Biochemist: The target is a putative GNAT-family acetyltransferase from Streptococcus: MLYREIQDSDIERLEELYQKEKWTSFKSHMIQSLKDKSHWVIAEEDGNICGFARYITDGVLTVYLCELIVATDFRQQGIGRSLIQEIFSRHVGLRIDLASFNDDFYDRLSFRKIGSAYRNYGERNTDS

The starting binder is an antibody Fv: VH: QVQLVQSGAEVKKPGASVKVSCKASGYNVSTLIIHWVRQAPGQGLEYMGWITINYGKTNYAQKFQGRVTMTRDTSISTVYMEVRRLRSDDTAVYYCATLFMEFDVWGQGTLVTVSS VL: DIVMTQSPSSLSASVGDRVTITCRASQNIEWALHWYQHEPGKAPKLLIYAADRLKGGVTSRFSGSGSGTDFTLTISTLQPEDFATYYCLQLYGILHTFGGGTKVDIK

Modelled complex:
């Protein structure tokens, strides 16, 4: 299993992974726009993308884990844990914050609930 | 599951160097951070530093700065910890470990004896 | 460096006793603390991770509590196999630090 940076050739397969998780706003053009504005870890074996993580960071204190997806056929092999470990190895000493949709997974990785996640959008202009 | 296997015991004279190996085997070992810990006779556990297998990034506890070097060979998933200018108080059992939350795996330990 | 002050350095106890061991960190380390059991000639054995979470396969007579700077390991009913040395380890800093250890001996 190779843990590597995102490449342009990954985008079509990444879209498939997002769609299978019902994250339908992650179309190829959105992923292309995000590619250079965030950080990615791609888990690959024999040319197959087995999972990935996307995160943002200030490089000083905080990594925010935006998405972590493991392909259905590759689950229960420790890939999610290895994606997290790879992020820690890139950013030793930084904390990882996230909004969890799978509390049991993150609890096993020593994450602790520190509060509630809130989402709002800036003013949305229907005329734009 | 991950396993860590260390090189065998060594006897050295003061002023020499020792290089202890730690081979990681198992699934997804390339993402590991390998930590080194030692215990001198009659003493507590002492943290030495860490190395990332994937990137070869290192950090050393202040006591070991300038005398300890950690390296890796990604092709065989092995890290090395070298102590230079050995003194008699470097006699200890040296351990490598993952220390990643619940996934805590330790090597079997390597006895290094420094005697004249 | 984050200094870990572990107390007591040694204690004597009988089988069946409740044993309490403490660690104090020189700064807030949140919950980034492990507890280890160590016997000479063996690698350290993880008992408790993230301050209060029991490692899988470890007997439930071990428990951990605390956060921030003050942490406690408790052995509810001491057994013959529990006579060992115990260490806390902080994992908050970029470099980790062991406490000085607590040797638990037969009274």
């Amino acid at each position: 299993m190779l843990y590597r940076e995102i490449q342009d050739s990954d985008i079509e397969r990444l879209e498939e992974l997002y769609q299978k998780e019902k994250w339908t706003s992650f179309k190829s053009h959105m992923i292309q726009s995000l590619k250079d504005k965030s950080h990615w870890v791609i888990a690959e074996e024999d040319g197959n993308i087995c999972g990935f993580a996307r995160y943002i960071t200030d490089g000083v204190l905080t990594v925010y884990l935006c998405e972590l997806i493991v392909a259905t056929d590759f689950r229960q092999q420790g890939i999610g844990r290895s994606l997290i470990q790879e992020i820690f190895s890139r950013h030793v000493g930084l904390r990882i914050d996230l909004a969890s949709f799978n509390d049991d997974f993150y609890d096993r990785l020593s994450f602790r609930k520190i509060g509630s996640a809130y989402r709002n959008y800036g003013e949305r202009n229907t005329d734009s | 599951q991950v396993q860590l296997v260390q090189s065998g015991a060594e006897v050295k004279k003061p002023g020499a160097s020792v290089k202890v190996s730690c081979k990681a085997s198992g699934y997804n070992v390339s993402t590991l951070i390998i930590h080194w810990v030692r215990q001198a006779p009659g003493q507590g556990l002492e943290y030495m530093g860490w190395i990332t297998i994937n990137y070869g990034k290192t950090n050393y506890a202040q006591k070991f700065q300038g005398r300890v070097t950690m390296t890796r060979d990604t092709s065989i998933s092995t890290v090395y910890m070298e102590v230079r200018r050995l003194r008699s108080d470097d006699t200890a059992v040296y351990y490598c470990a993952t220390l990643f939350m619940e996934f805590d795996v330790w090597g079997q330990g390597t006895l290094v004896t420094v005697s004249s | 460096d984050i200094v870990m002050t572990q107390s007591p350095s040694s204690l004597s106890a009988s089988v069946g006793d409740r044993v309490t061991i403490t660690c104090r960190a020189s700064q807030n380390i949140e919950w980034a603390l492990h507890w280890y059991q160590h016997e000479p000639g063996k690698a350290p054995k993880l008992l408790i991770y993230a301050a209060d979470r029991l490692k899988g396969g470890v007997t439930s007579r071990f428990s951990g509590s605390g956060s921030g700077t003050d942490f406690t390991l408790t052995i509810s009913t001491l057994q013959p196999e529990d006579f060992a040395t115990y260490y806390c380890l902080q994992l908050y800093g970029i470099l980790h630090t062991f406490g000085g250890g607590t040797k638990v001996d037969i009274k």

Where does it sit?

Structural biologist: The heavy chain (HC) lies along the helix carrying R81 to R90 and reaches Y3, while the light chain (LC) meets V92 and the stretch from D107 to I114. Numbering is sequential along each chain, and residues without HC or LC are the target's. All structures and binding effects here are a model's predictions, plausible but unmeasured.

Biochemist: HC Y55, in CDR-H2, hydrogen-bonds to and packs against E86 and R90. Would HC Y55T mature affinity?

Structural biologist: No, it erodes predicted affinity. Threonine makes no lasting contact, probably because it is too short to reach the helix.

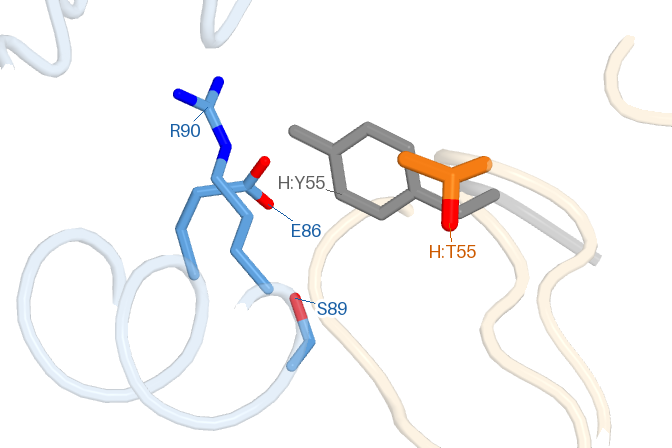
HC Y55T near E86, S89 and R90, with the old side chain gray, the new one orange and target residues blue. Each close-up shows one of several predicted models, with close polar atoms joined by dashes; the text goes by what most predictions agree on, which may be fewer bonds.

Biochemist: Does HC Y55H, replacing the same tyrosine, tighten or loosen the complex?

Structural biologist: It tightens the modelled complex and becomes the baseline. Histidine keeps the E86 hydrogen bond and rests against S89 and R90. Elsewhere, HC T31 gains a hydrogen bond to Q85 and HC Y27 leaves Q77. A compact polar ring may fit this spot better.

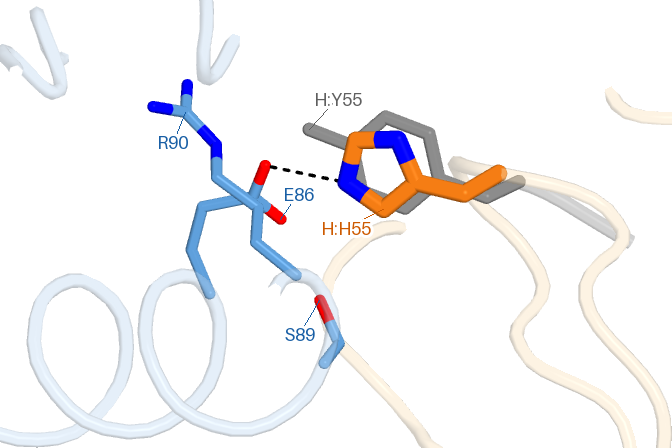
HC Y55H with E86, S89 and R90.

Biochemist: HC F100, in CDR-H3, packs against R81, Q85 and F88. Does HC F100H compromise binding?

Structural biologist: Yes, predicted binding weakens. Histidine holds no stable contact, and a new salt bridge from LC R53 to D107 doesn't compensate. This patch likely prefers a larger, more hydrophobic ring.

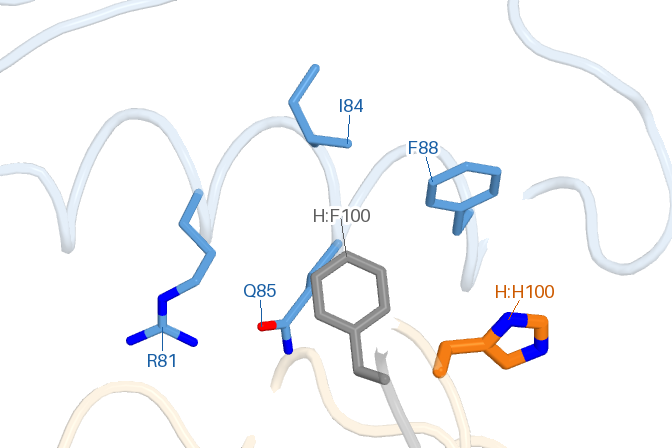
HC F100H with R81, I84, Q85 and F88.

Biochemist: HC N54, in CDR-H2, hydrogen-bonds to E86. Would HC N54D mature affinity?

Structural biologist: No, computed affinity falls. The hydrogen bond goes, and aspartate puts a negative charge beside E86, which presumably repels it.

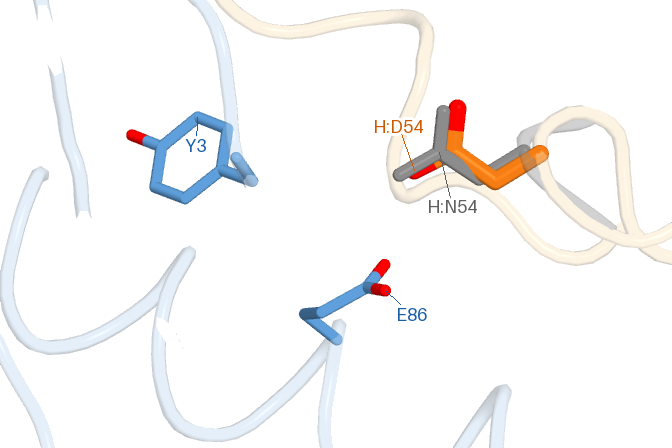
HC N54D with Y3 and E86.

Biochemist: HC N28, in CDR-H1, packs against and hydrogen-bonds to Y3 and S82. Does HC N28T, combined with HC N54K and HC F100L at the E86 and F88 contacts, tighten or loosen the complex?

Structural biologist: The predicted complex is far looser. The model can't place the antibody reliably, so there are no contacts to interpret, and no single mutation can be blamed.

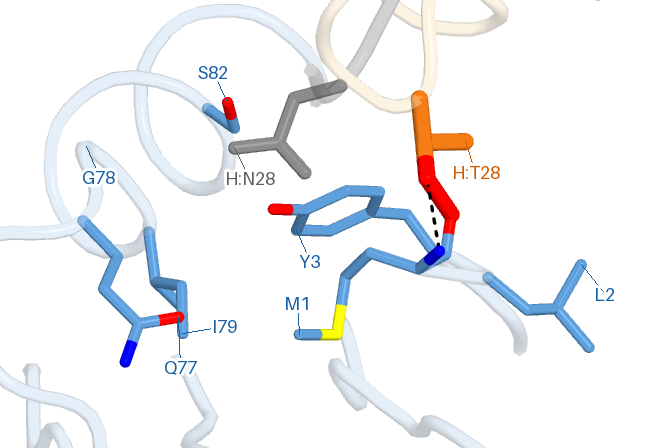
HC N28T with Y3, S82 and nearby target residues.

Biochemist: HC L32, in CDR-H1, only grazes Q85. Does HC L32M compromise binding?

Structural biologist: No, it roughly matches the baseline in the prediction. Methionine is just as peripheral, which probably explains the indifference.

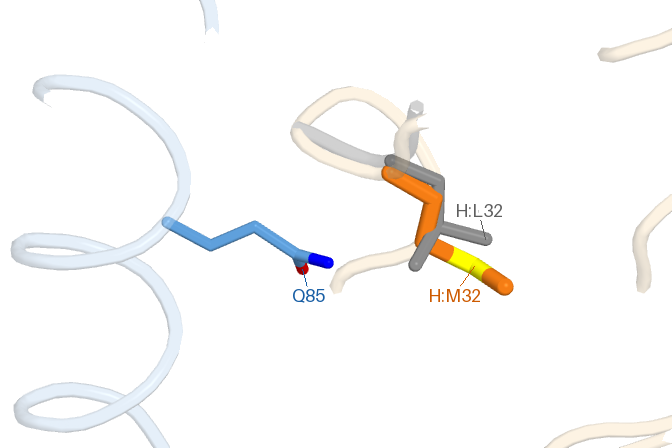
HC L32M beside Q85.

Biochemist: Back to HC F100, against R81, Q85 and F88. Would HC F100W mature affinity?

Structural biologist: No, predicted affinity stays about flat. Tryptophan keeps Q85 and F88 and trades R81 for I84. HC Y27 regains Q77, while HC T31 loses its Q85 hydrogen bond. The bigger ring seems to fit without adding much, so phenylalanine stays.

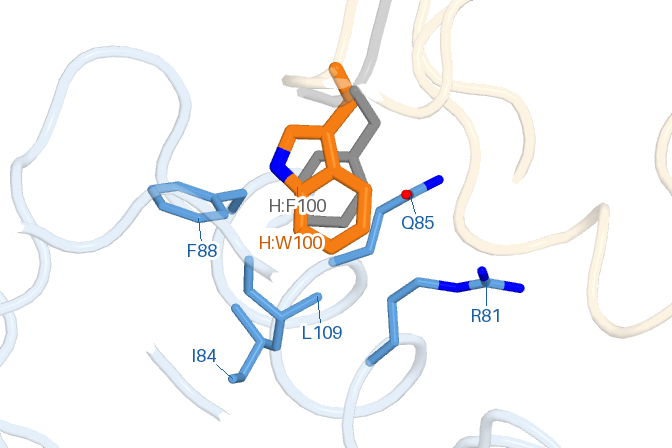
HC F100W with R81, I84, Q85, F88 and L109.

Biochemist: HC L32 skims Q85, HC N54 bonds to E86, and HC H55 touches E86, S89 and R90. Do HC L32F, HC N54K and HC H55Y together tighten or loosen things?

Structural biologist: Neither; the modelled complex is about as tight. Lysine forms a salt bridge with E86 and bonds to the Y3 backbone, tyrosine bonds to E86 and R90, and phenylalanine stays marginal. Lysine might offset the return to the less favored tyrosine, but their effects aren't separated.

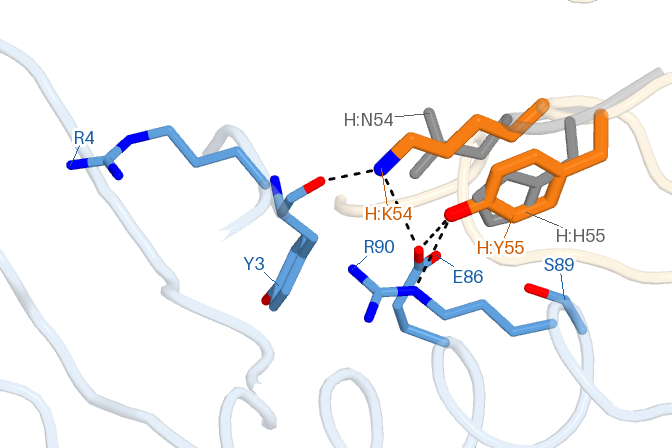
HC H55Y and HC N54K with Y3, R4, E86, S89 and R90.

Biochemist: Does HC N28D, where asparagine holds Y3 and S82, compromise binding?

Structural biologist: No, it's a predicted improvement and the new baseline. Aspartate makes the same contacts, so they don't explain the gain. Possibly a carboxylate accepts stronger hydrogen bonds from those hydroxyls.

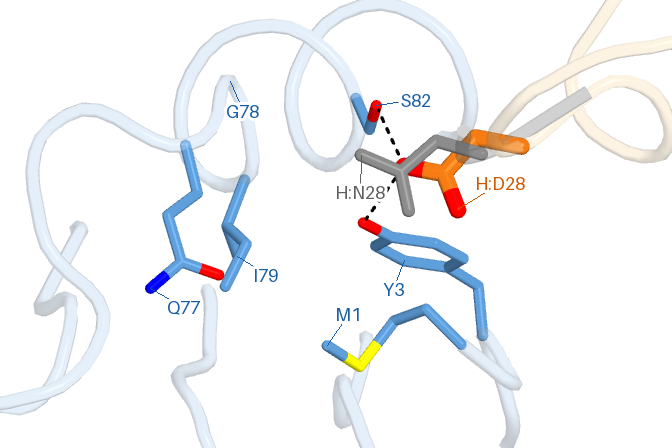
HC N28D with Y3, S82 and nearby target residues.

Biochemist: HC W50 in CDR-H2 packs against V92, HC N54 bonds to E86, and LC I94 in CDR-L3 brushes V92 and G93. Would HC W50L, HC N54H and LC I94F mature affinity?

Structural biologist: No, computed affinity hardly moves. Leucine still meets V92, histidine bonds to and leans on E86, and phenylalanine covers V92 and G93. Each replacement may simply preserve its predecessor's role.

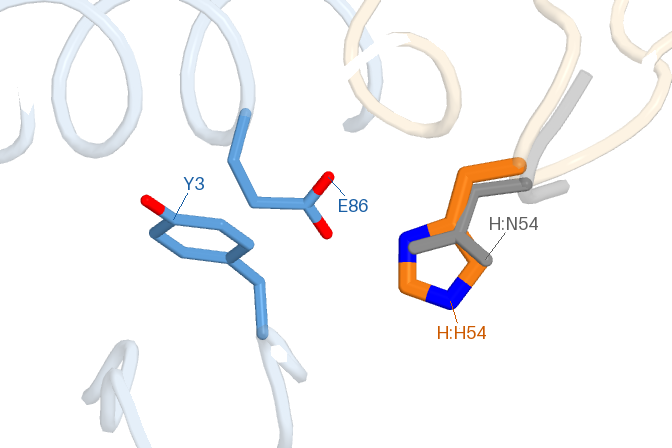
HC N54H with Y3 and E86.

Biochemist: HC E102, in CDR-H3, has no consistent target contact. Does HC E102P tighten or loosen the complex?

Structural biologist: Neither, in the model, so glutamate stays. Proline packs against R108, but HC M101 loses F88 and S110, perhaps cancelling the benefit.

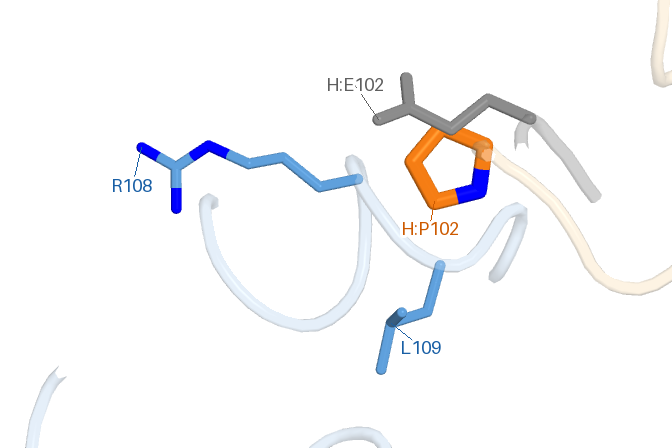
HC E102P with R108 and L109.

Biochemist: HC F103, also in CDR-H3, lies against R81. Does HC F103Y compromise binding?

Structural biologist: No, predicted binding is comparable. The ring still lies against R81, and the added hydroxyl apparently finds no target partner.

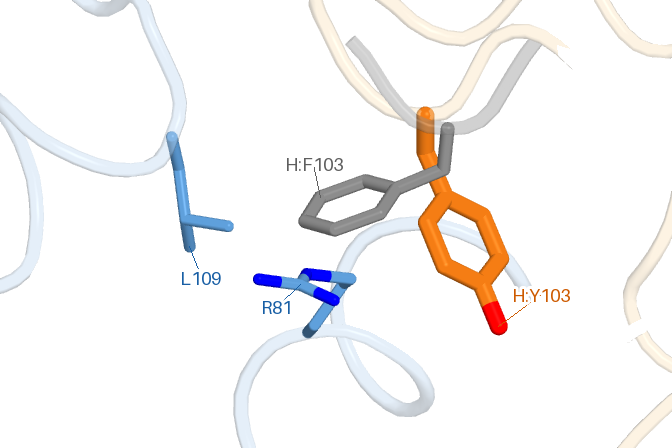
HC F103Y with R81 and L109.

Biochemist: HC D28 holds Y3 and S82, HC F100 meets R81, Q85 and F88, and HC F103 meets R81. Would HC D28N, HC F100Y and HC F103E mature affinity?

Structural biologist: No, they erode predicted affinity, despite a salt bridge from glutamate to R81. Asparagine keeps its partners, but tyrosine loses R81 and HC M101 loses F88. Undoing the favorable aspartate plausibly contributes, though the other mutations may too.

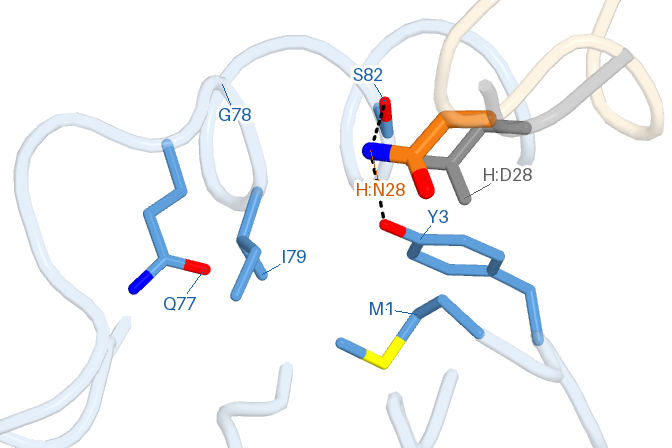
HC D28N with Y3, S82 and nearby target residues.

Biochemist: HC Y27 in CDR-H1 currently lacks a stable contact, HC K57 in CDR-H2 bonds to the R90 backbone, and LC I94 skims V92 and G93. Do HC Y27F, HC K57S and LC I94N tighten or loosen the complex?

Structural biologist: They tighten the modelled complex, and all enter the baseline. Phenylalanine settles against Q77 and G78, serine gives up the R90 bond and only brushes S89, and asparagine hydrogen-bonds to the V92 backbone. The new contacts may outweigh the lost one, but this variant can't apportion credit.

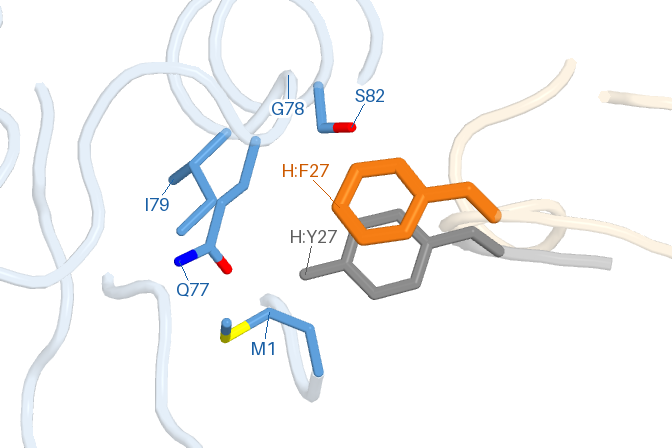
HC Y27F with Q77, G78 and nearby target residues.

Biochemist: Does HC F27Y, altering that ring against Q77 and G78, compromise binding?

Structural biologist: No, the predictions are about level, and phenylalanine stays. Tyrosine only grazes M1, Q77, I79 and S82. That suggests the preceding gain owes more to HC K57S, LC I94N or both.

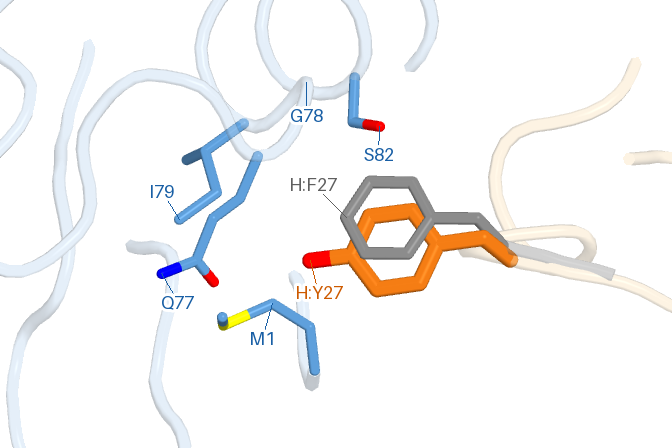
HC F27Y with M1, Q77, G78, I79 and S82.

Biochemist: HC E102 now lightly touches R108 and S110. Would HC E102P mature affinity on this baseline?

Structural biologist: Yes, predicted affinity rises, and proline is kept. Its own contacts are equally faint, but HC F100 gains L109 while HC M101 stops packing against S110. Proline may shape the loop favorably in this background, though the contacts leave it unclear why it was neutral earlier.

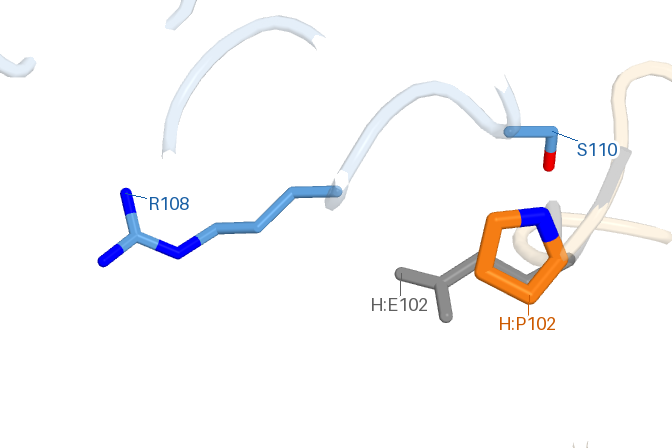
HC E102P with R108 and S110.

Biochemist: Which design comes out best overall?

Structural biologist: That one, predicted to bind far better than the start, with a confidently modelled interface. It carries HC Y27F, HC N28D, HC Y55H, HC K57S, HC E102P and LC I94N: VH: QVQLVQSGAEVKKPGASVKVSCKASGFDVSTLIIHWVRQAPGQGLEYMGWITINHGSTNYAQKFQGRVTMTRDTSISTVYMEVRRLRSDDTAVYYCATLFMPFDVWGQGTLVTVSS VL: DIVMTQSPSSLSASVGDRVTITCRASQNIEWALHWYQHEPGKAPKLLIYAADRLKGGVTSRFSGSGSGTDFTLTISTLQPEDFATYYCLQLYGNLHTFGGGTKVDIK

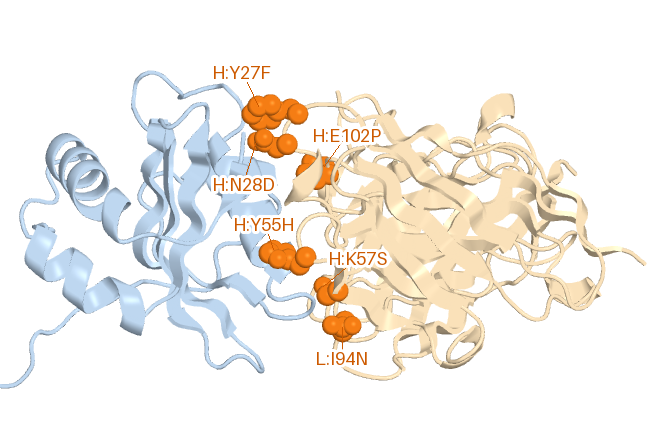
The whole final complex, with the target pale blue, the binder pale orange and side chains that differ from the start as orange spheres.

Biochemist: So what does this target want?

Structural biologist: Along the helix, the predictions favor a large hydrophobic ring at HC 100 against Q85 and F88, histidine at HC 55, and a hydrogen-bond donor at HC 54 facing E86. They favor aspartate at HC 28 for Y3 and S82, serine at HC 57 together with asparagine at LC 94, and, in that background, proline at HC 102.

Either phenylalanine or tyrosine serves at HC 27 and HC 103. LC W31, LC D52 and LC R53 hold the region around R112 in the model, but were never varied.

The predictions disfavor an acid at HC 54, a short side chain like threonine at HC 55, and histidine at HC 100. They also caution against assuming that a new salt bridge improves the whole design.